Scientist: The target is an NAD(P)-binding domain-containing protein from flowering plants, possibly just one domain of it: MSGKVVCVTGASGYIASWLVKLLLQKGYAVKGSVRDPEEPKKTEHLRQLEGANERLHLLKGNLLEGFI

The starting nanobody is: QVQLQESGGGLVQAGGSLRLSCAASERIDSDDIMGWFRQGPGKEREFAAAIIWGDGSTYYADSVKGRFTISRDNDKNTVYLQMNSLKPDDTAVYYCAAIPLSGRSSGHELSTNIYWGQGTQVTVSS

Predicted structure:
């Protein structure tokens, strides 16, 4: 277990969600930013990933306002 | 910042093989992820294969598993993609990607911290 936390912006996007999946498979904890963490259509594919129950934390983010 | 140079693309008949190479301009740390993505005509860039630099763990998209093999040469800072049993659907620009994880958490923006090569064209004719 690496014990490291990796932050991924725009986690519901295709390339970013692939990265979340790989990081979880490798044992990282992941903080993923998404527009609306409570919208199942945009987050269900992330929450179903192996390891997500314990190590994935979805956070509300505005990619333009909060990260520039 | 790391620069990536791909080579090995070209035209090949279905069923054939190609080997892609990607040389990194800087040392790749043990936690770093190196990989290959591809973008076919009219499609979005998609994952093909990845390797964790230090322990050599490999990951593959279902569409290429069993046909493609990713590997690395630590001394040359180079990642390879051996592509066998190529199909016309494998036609794409193949991009080398570097995802540094060691000492690079300042962005918390790993999706924006993916470093890409310029790409190398692979064309599979029937």
């Amino acid at each position: 277990m690496s014990g490291k936390v990796v932050c991924v912006t725009g986690a519901s996007g295709y390339i970013a969600s692939w990265l979340v999946k790989l990081l979880l498979q490798k044992g990282y904890a992941v903080k993923g930013s998404v527009r609306d963490p409570e919208e199942p259509k945009k987050t269900e594919h992330l929450r179903q990933l192996e390891g997500a129950n314990e190590r994935l934390h979805l956070l509300k983010g505005n990619l333009l306002e909060g990260f520039i | 910042q790391v620069q990536l140079q791909e080579s090995g693309g070209g035209l090949v008949q279905a069923g054939g093989s190609l080997r892609l190479s990607c040389a990194a301009s800087e040392r790749i740390d043990s936690d770093d992820i190196m990989g290959w993505f591809r973008q076919g005509p009219g499609k979005e860039r998609e994952f093909a294969a990845a390797i964790i630099w230090g322990d050599g763990s490999t990951y593959y998209a279902d569409s290429v598993k069993g046909r493609f093999t990713i590997s690395r040469d630590n001394d040359k800072n180079t990642v390879y993609l051996q592509m066998n049993s190529l199909k016309p659907d494998d036609t794409a620009v193949y991009y080398c990607a570097a995802i540094p994880l060691s000492g690079r958490s300042s962005g918390h923006e790993l999706s924006t911290n993916i470093y890409w090569g310029q790409g190398t064209q692979v064309t599979v004719s029937s």

How does it sit?

Colleague: The structures and outcomes here are all predictions, with no measured affinities behind them. Numbering runs sequentially along each chain, not by an antibody scheme. The binder's framework residues Phe37, Glu46, Phe47 and Trp116 cover a helical patch formed by target Tyr14, Ile15 and Trp18. CDR1 and CDR2 meet target Leu22 and Lys26, while CDR3 reaches from target Trp18 and Leu19 to the strand carrying Val6 and Cys7. This design is the template until a candidate betters it.

Scientist: Ser111 in CDR3 has no steady target contact. Does binding survive Ser111Ile intact?

Colleague: Yes, predicted binding is about the same, so the template stays. Isoleucine lies against target Cys7, Phe67 and Ile68, but those contacts bring no evident benefit.

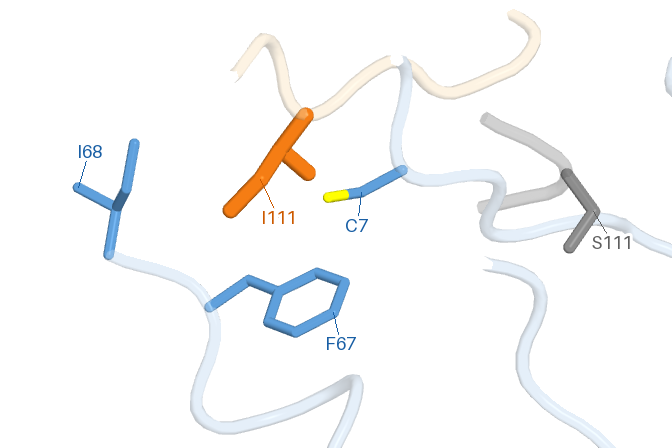
Ser111Ile beside target Cys7, Phe67 and Ile68, with the old side chain gray, the new one orange and target residues blue. Only one of the repeated predictions is pictured each time, with dashes for its possible hydrogen bonds; the text goes by what most predictions agree on, which may be fewer bonds.

Scientist: His108 in CDR3 also lacks a steady partner. Quick check on His108Gln: gain, loss, or wash?

Colleague: A predicted wash. Glutamine forms a backbone hydrogen bond with target Val5, and binder Leu110 picks up target Lys4. A bond between backbones need not depend on glutamine's side chain.

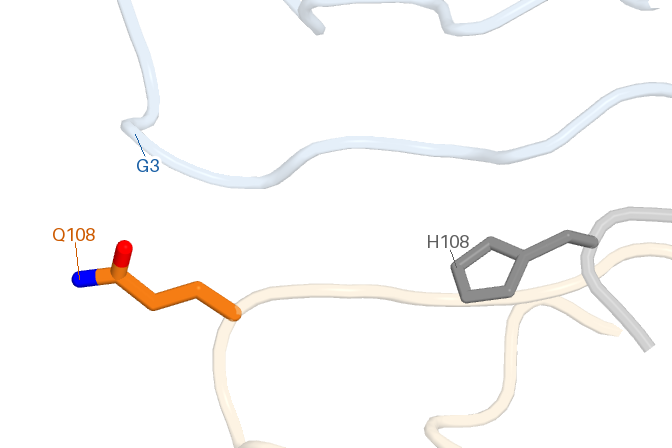
His108Gln near target Gly3.

Scientist: Binder Ala50 touches target Trp18, Ile99 touches target Trp18 and Leu19, and Leu110 rests on target Val6 while bonding to Cys7's backbone. Would Ala50Ile, Ile99Tyr and Leu110Met together be worth keeping?

Colleague: No, predicted binding declines, and the candidate has no reliable placement. Larger side chains may crowd target Trp18, but no single mutation can be blamed.

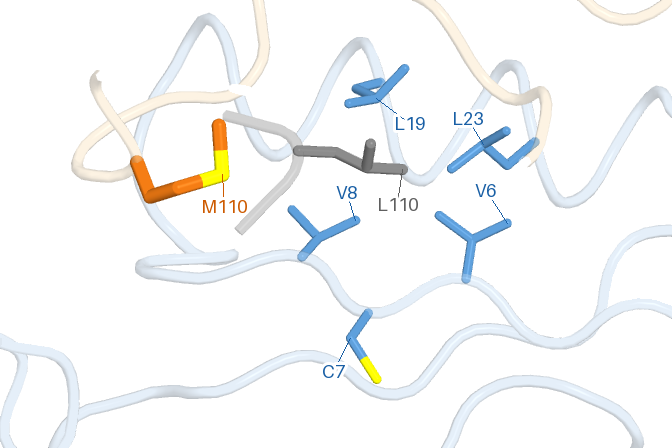
Leu110Met overlaid on the template's pose, with target Val6, Cys7 and Leu19.

Scientist: Does binding survive Leu110Phe alone, at that same contact with target Val6 and Cys7?

Colleague: Yes, modelled binding holds, without improving. Phenylalanine only grazes target Cys7, so leucine's contacts seem dispensable in this template.

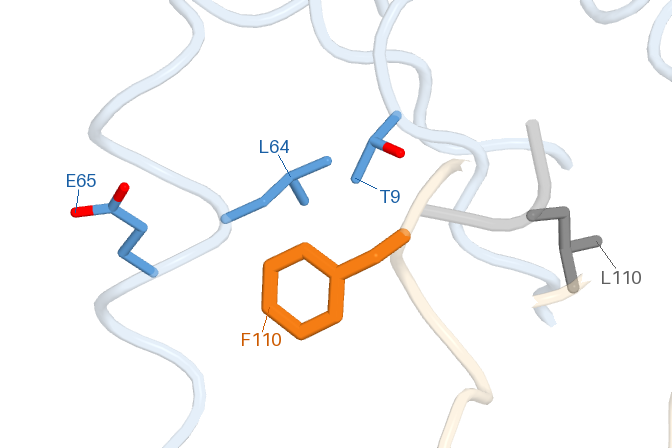
Leu110Phe with target Thr9, Leu64 and Glu65.

Scientist: Binder Ile33 meets target Leu22, Ile99 meets target Trp18 and Leu19, and Leu101 meets target Tyr28. Ile33Val, Ile99Phe and Leu101Thr together: gain, loss, or wash?

Colleague: A predicted loss, with no dependable bound arrangement. Trimming two hydrophobic side chains while enlarging another may spoil the fit, though their effects cannot be separated.

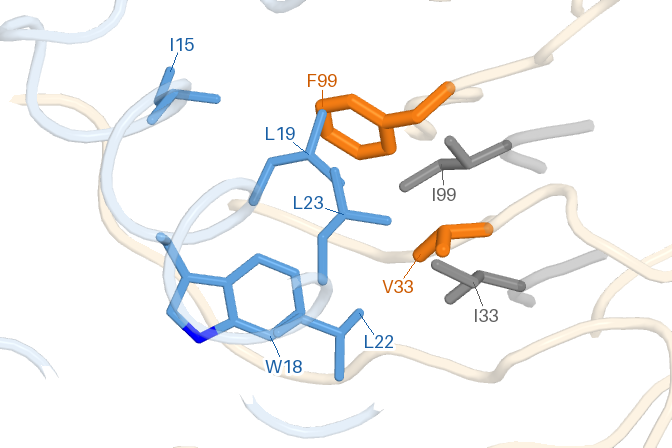
Ile99Phe and Ile33Val with target Trp18, Leu19 and Leu22.

Scientist: Ile52 in CDR2 leans on target Lys26. Would Ile52Gly be worth adopting?

Colleague: Not especially; computed binding barely changes. Glycine hardly reaches that lysine, but binder Ile33 shifts onto it from target Leu22, perhaps compensating. Binder Asp31 loses its salt bridge to target Lys4, and binder Phe37 loses target Trp18.

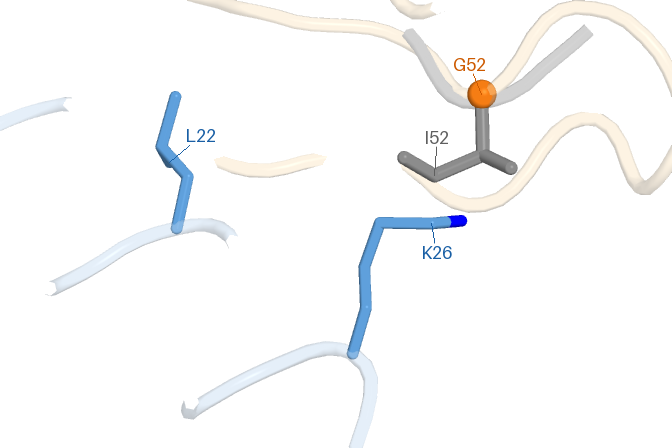
Ile52Gly with target Leu22 and Lys26.

Scientist: Thr112 in CDR3 just brushes target Thr9. Does binding survive Thr112Ala?

Colleague: Yes, and it is predicted to improve, making this the template. Alanine's backbone hydrogen-bonds to that of target Cys7. The smaller side chain probably lets the loop settle closer to the strand.

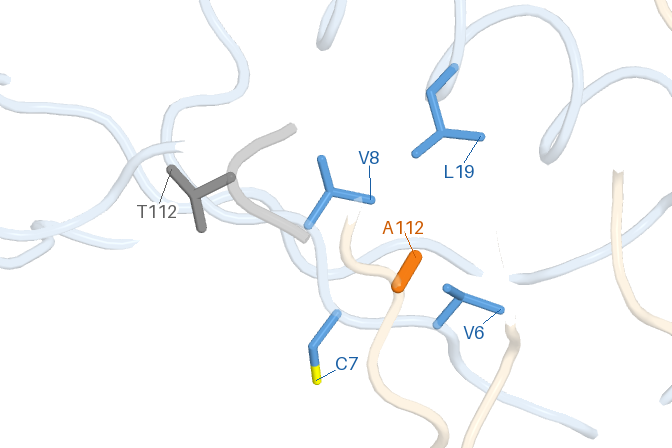
Thr112Ala with target Val6, Cys7, Val8 and Leu19.

Scientist: Ser57 in CDR2 grazes target Lys26. Is Ser57Met a gain, a loss, or a wash?

Colleague: A wash, by prediction. Methionine finds no lasting contact, so its extra hydrophobic surface apparently goes unused.

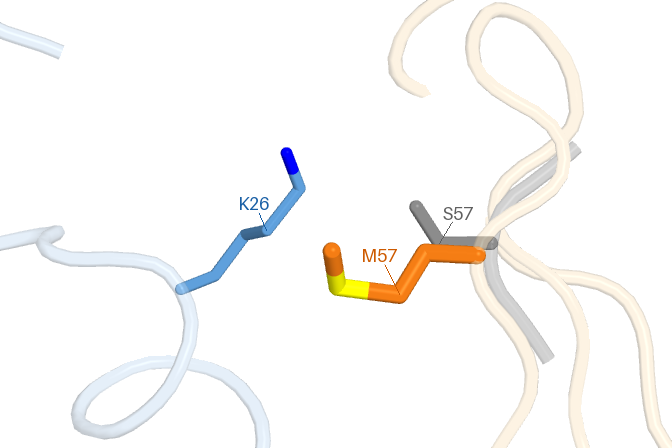
Ser57Met near target Lys26.

Scientist: Nearby, binder Asp55 forms a salt bridge with target Lys26. Would Asp55Ser be worth keeping?

Colleague: No, binding is expected to decline. Serine has no steady partner. Since this mutation comes alone, the lost charge pairing is the likely cause.

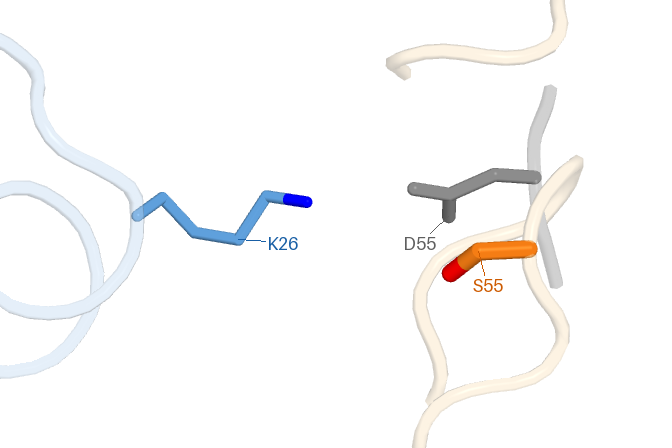
Asp55Ser near target Lys26.

Scientist: Binder Asp31 and Glu109 form salt bridges with target Lys4 and Lys31 respectively, and binder Ile114 skims target Ile15. Does binding survive Asp31Val, Glu109Val and Ile114Leu?

Colleague: No, it weakens in the prediction. Binder Val31 only brushes target Tyr28, Val109 grazes target Val5 and Cys7, and Leu114 still skims target Ile15. Losing both bridges is a plausible cause, though neither is tested alone.

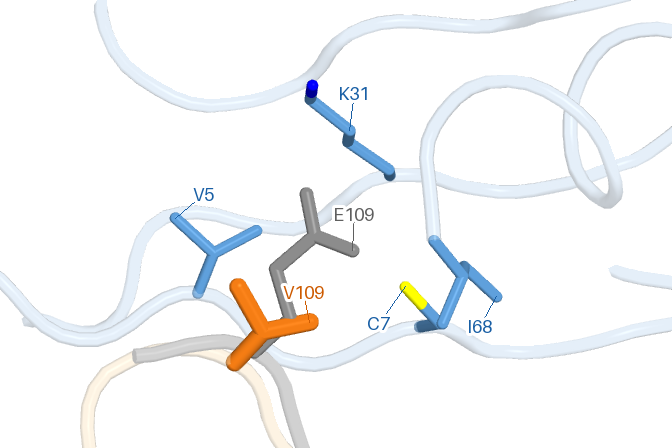
Glu109Val with target Val5, Cys7, Lys31 and Ile68.

Scientist: Binder Ala112 has that backbone bond to target Cys7. Ala112Pro: gain, loss, or wash?

Colleague: A computed loss. Proline touches target Val6, but it has no amide hydrogen to donate, which may explain why the bond disappears. Binder Glu109 gains target Val5, while binder Phe47 loses a backbone hydrogen bond to target Tyr14.

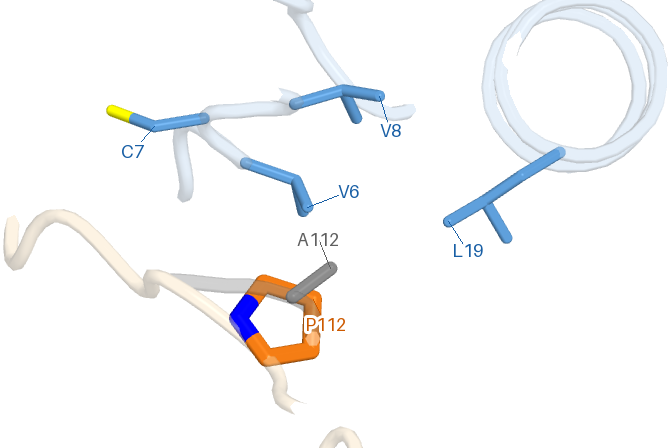
Ala112Pro with target Val6, Cys7, Val8 and Leu19.

Scientist: In this template, binder His108 pairs backbone to backbone with target Val5. Would His108Ser be worth adopting?

Colleague: Not especially; predicted binding hardly moves. Serine makes only glancing contact with target Lys4 and Val5, while binder Glu109 settles against that valine, possibly offsetting the lost bond.

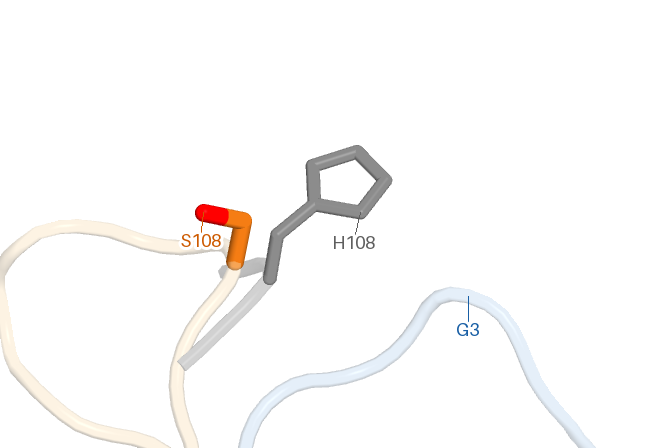
His108Ser near target Gly3.

Scientist: Ile99 in CDR3 sits against target Trp18 and Leu19. Does binding survive Ile99Leu intact?

Colleague: No, modelled binding weakens sharply. Leucine keeps target Leu19 but loses Trp18. The two side chains are the same size, so this site seems to depend on where the chain branches.

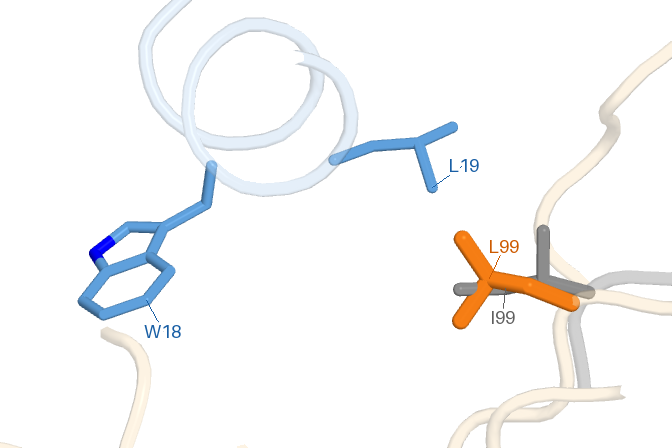
Ile99Leu with target Trp18 and Leu19.

Scientist: In CDR3, Ser102 and Asn113 lack steady contacts, and Ser111 now grazes target Cys7. Ser102Leu, Ser111Ile and Asn113Lys together: gain, loss, or wash?

Colleague: A predicted gain, and all three enter the template. The contacts don't explain it: Leu102 and Lys113 find no steady partner, and Ile111 still only grazes target Cys7. Ser111Ile alone is neutral in the starting design, and no one mutation can take the credit here.

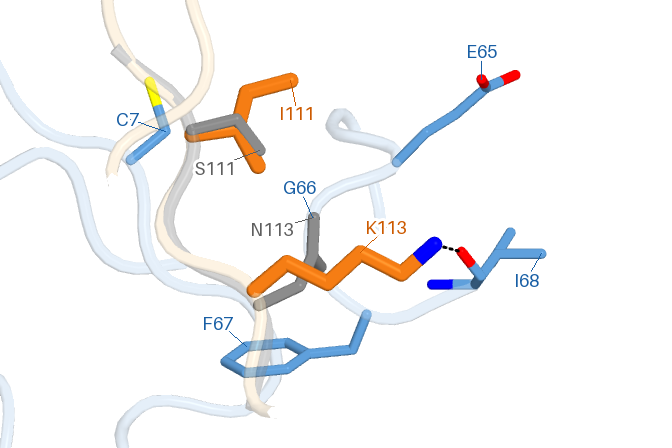
Ser111Ile and Asn113Lys with target Cys7, Phe67 and Ile68.

Scientist: Gly103 in CDR3 has no stable contact either. Would Gly103Pro be worth keeping?

Colleague: Yes, computed binding improves, and this becomes the template. Proline itself stays unengaged, but binder Arg104 and Ile111 now rest on target Cys7, while binder Ile52 leaves target Lys26. Proline may stiffen the loop in a shape that suits the strand.

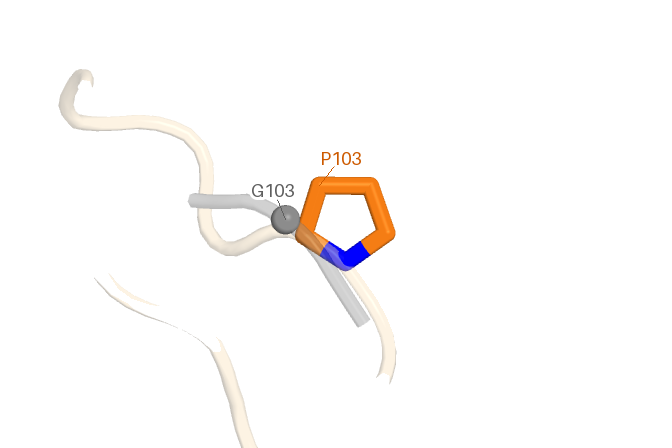
Gly103Pro, with no target residue close enough to be drawn.

Scientist: Binder Tyr59 touches target Leu22, and Leu101 nestles among target Val6, Leu23 and Tyr28. Binder Glu109 lies against target Val5 and Lys31, forming a salt bridge with the latter. Does binding survive Tyr59Trp, Leu101Pro and Glu109Asp?

Colleague: No, it is predicted to weaken greatly. Tryptophan contacts target Leu22 and Lys26 and hydrogen-bonds to Gln25. Aspartate keeps the bridge and touches target Val5 and Cys7, but proline has no steady contact. Binder Ile52 and Ile114 gain target Lys26 and Leu19 respectively; binder Ile33 loses target Leu22, and binder Phe37 and Ala50 lose target Trp18. Removing leucine's hydrophobic anchor and disturbing the helix contacts may outweigh the additions, though the mutations aren't separated.

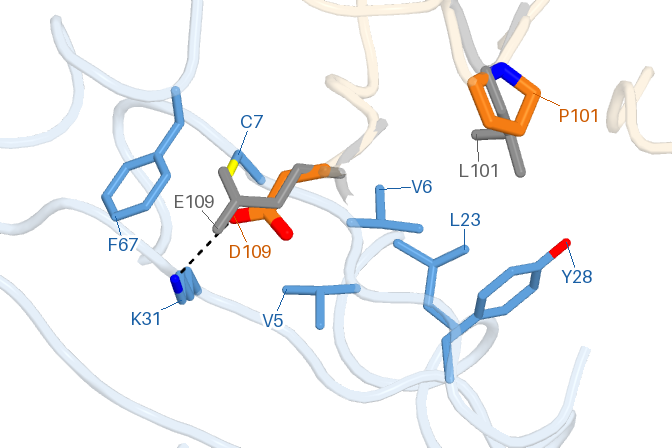
Glu109Asp and Leu101Pro with target Val5, Val6, Leu23, Tyr28 and Lys31.

Scientist: Which design is best overall?

Colleague: The one carrying Ser102Leu, Gly103Pro, Ser111Ile, Thr112Ala and Asn113Lys: QVQLQESGGGLVQAGGSLRLSCAASERIDSDDIMGWFRQGPGKEREFAAAIIWGDGSTYYADSVKGRFTISRDNDKNTVYLQMNSLKPDDTAVYYCAAIPLLPRSSGHELIAKIYWGQGTQVTVSS

Its predicted binding is far better than the starting design's, with moderate confidence in the interface.

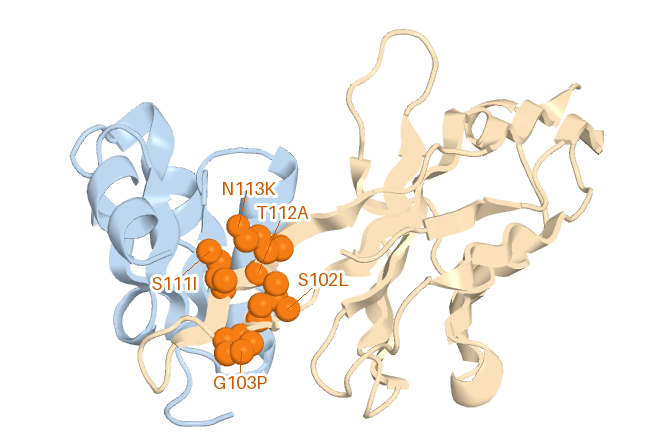
The whole final complex, with the target pale blue, the binder pale orange and side chains that differ from the start as orange spheres.

Scientist: So what does this target want from a binder?

Colleague: The predictions favor hydrophobic cover over target Ile15, Trp18, Leu19 and Leu22, supplied by binder Ile33, Phe37, Phe47, Ala50, Tyr59, Trp116 and especially Ile99, whose exact shape seems to matter. They favor binder Asp55 opposite target Lys26. Less certainly, because the evidence comes from combined mutations, they favor binder Leu101 among target Val6, Leu23 and Tyr28, and an acid at binder position 109 facing target Lys31.

Along the strand, they favor backbone pairing of binder positions 110 and 112 with target Val5 and Cys7, with a small alanine at 112 and proline at 103 earlier in the loop. They argue against proline at 112, leucine at 99, removing the charge at 55 and, tentatively, aromatics at 99. Extra contacts alone are no assurance of better predicted binding.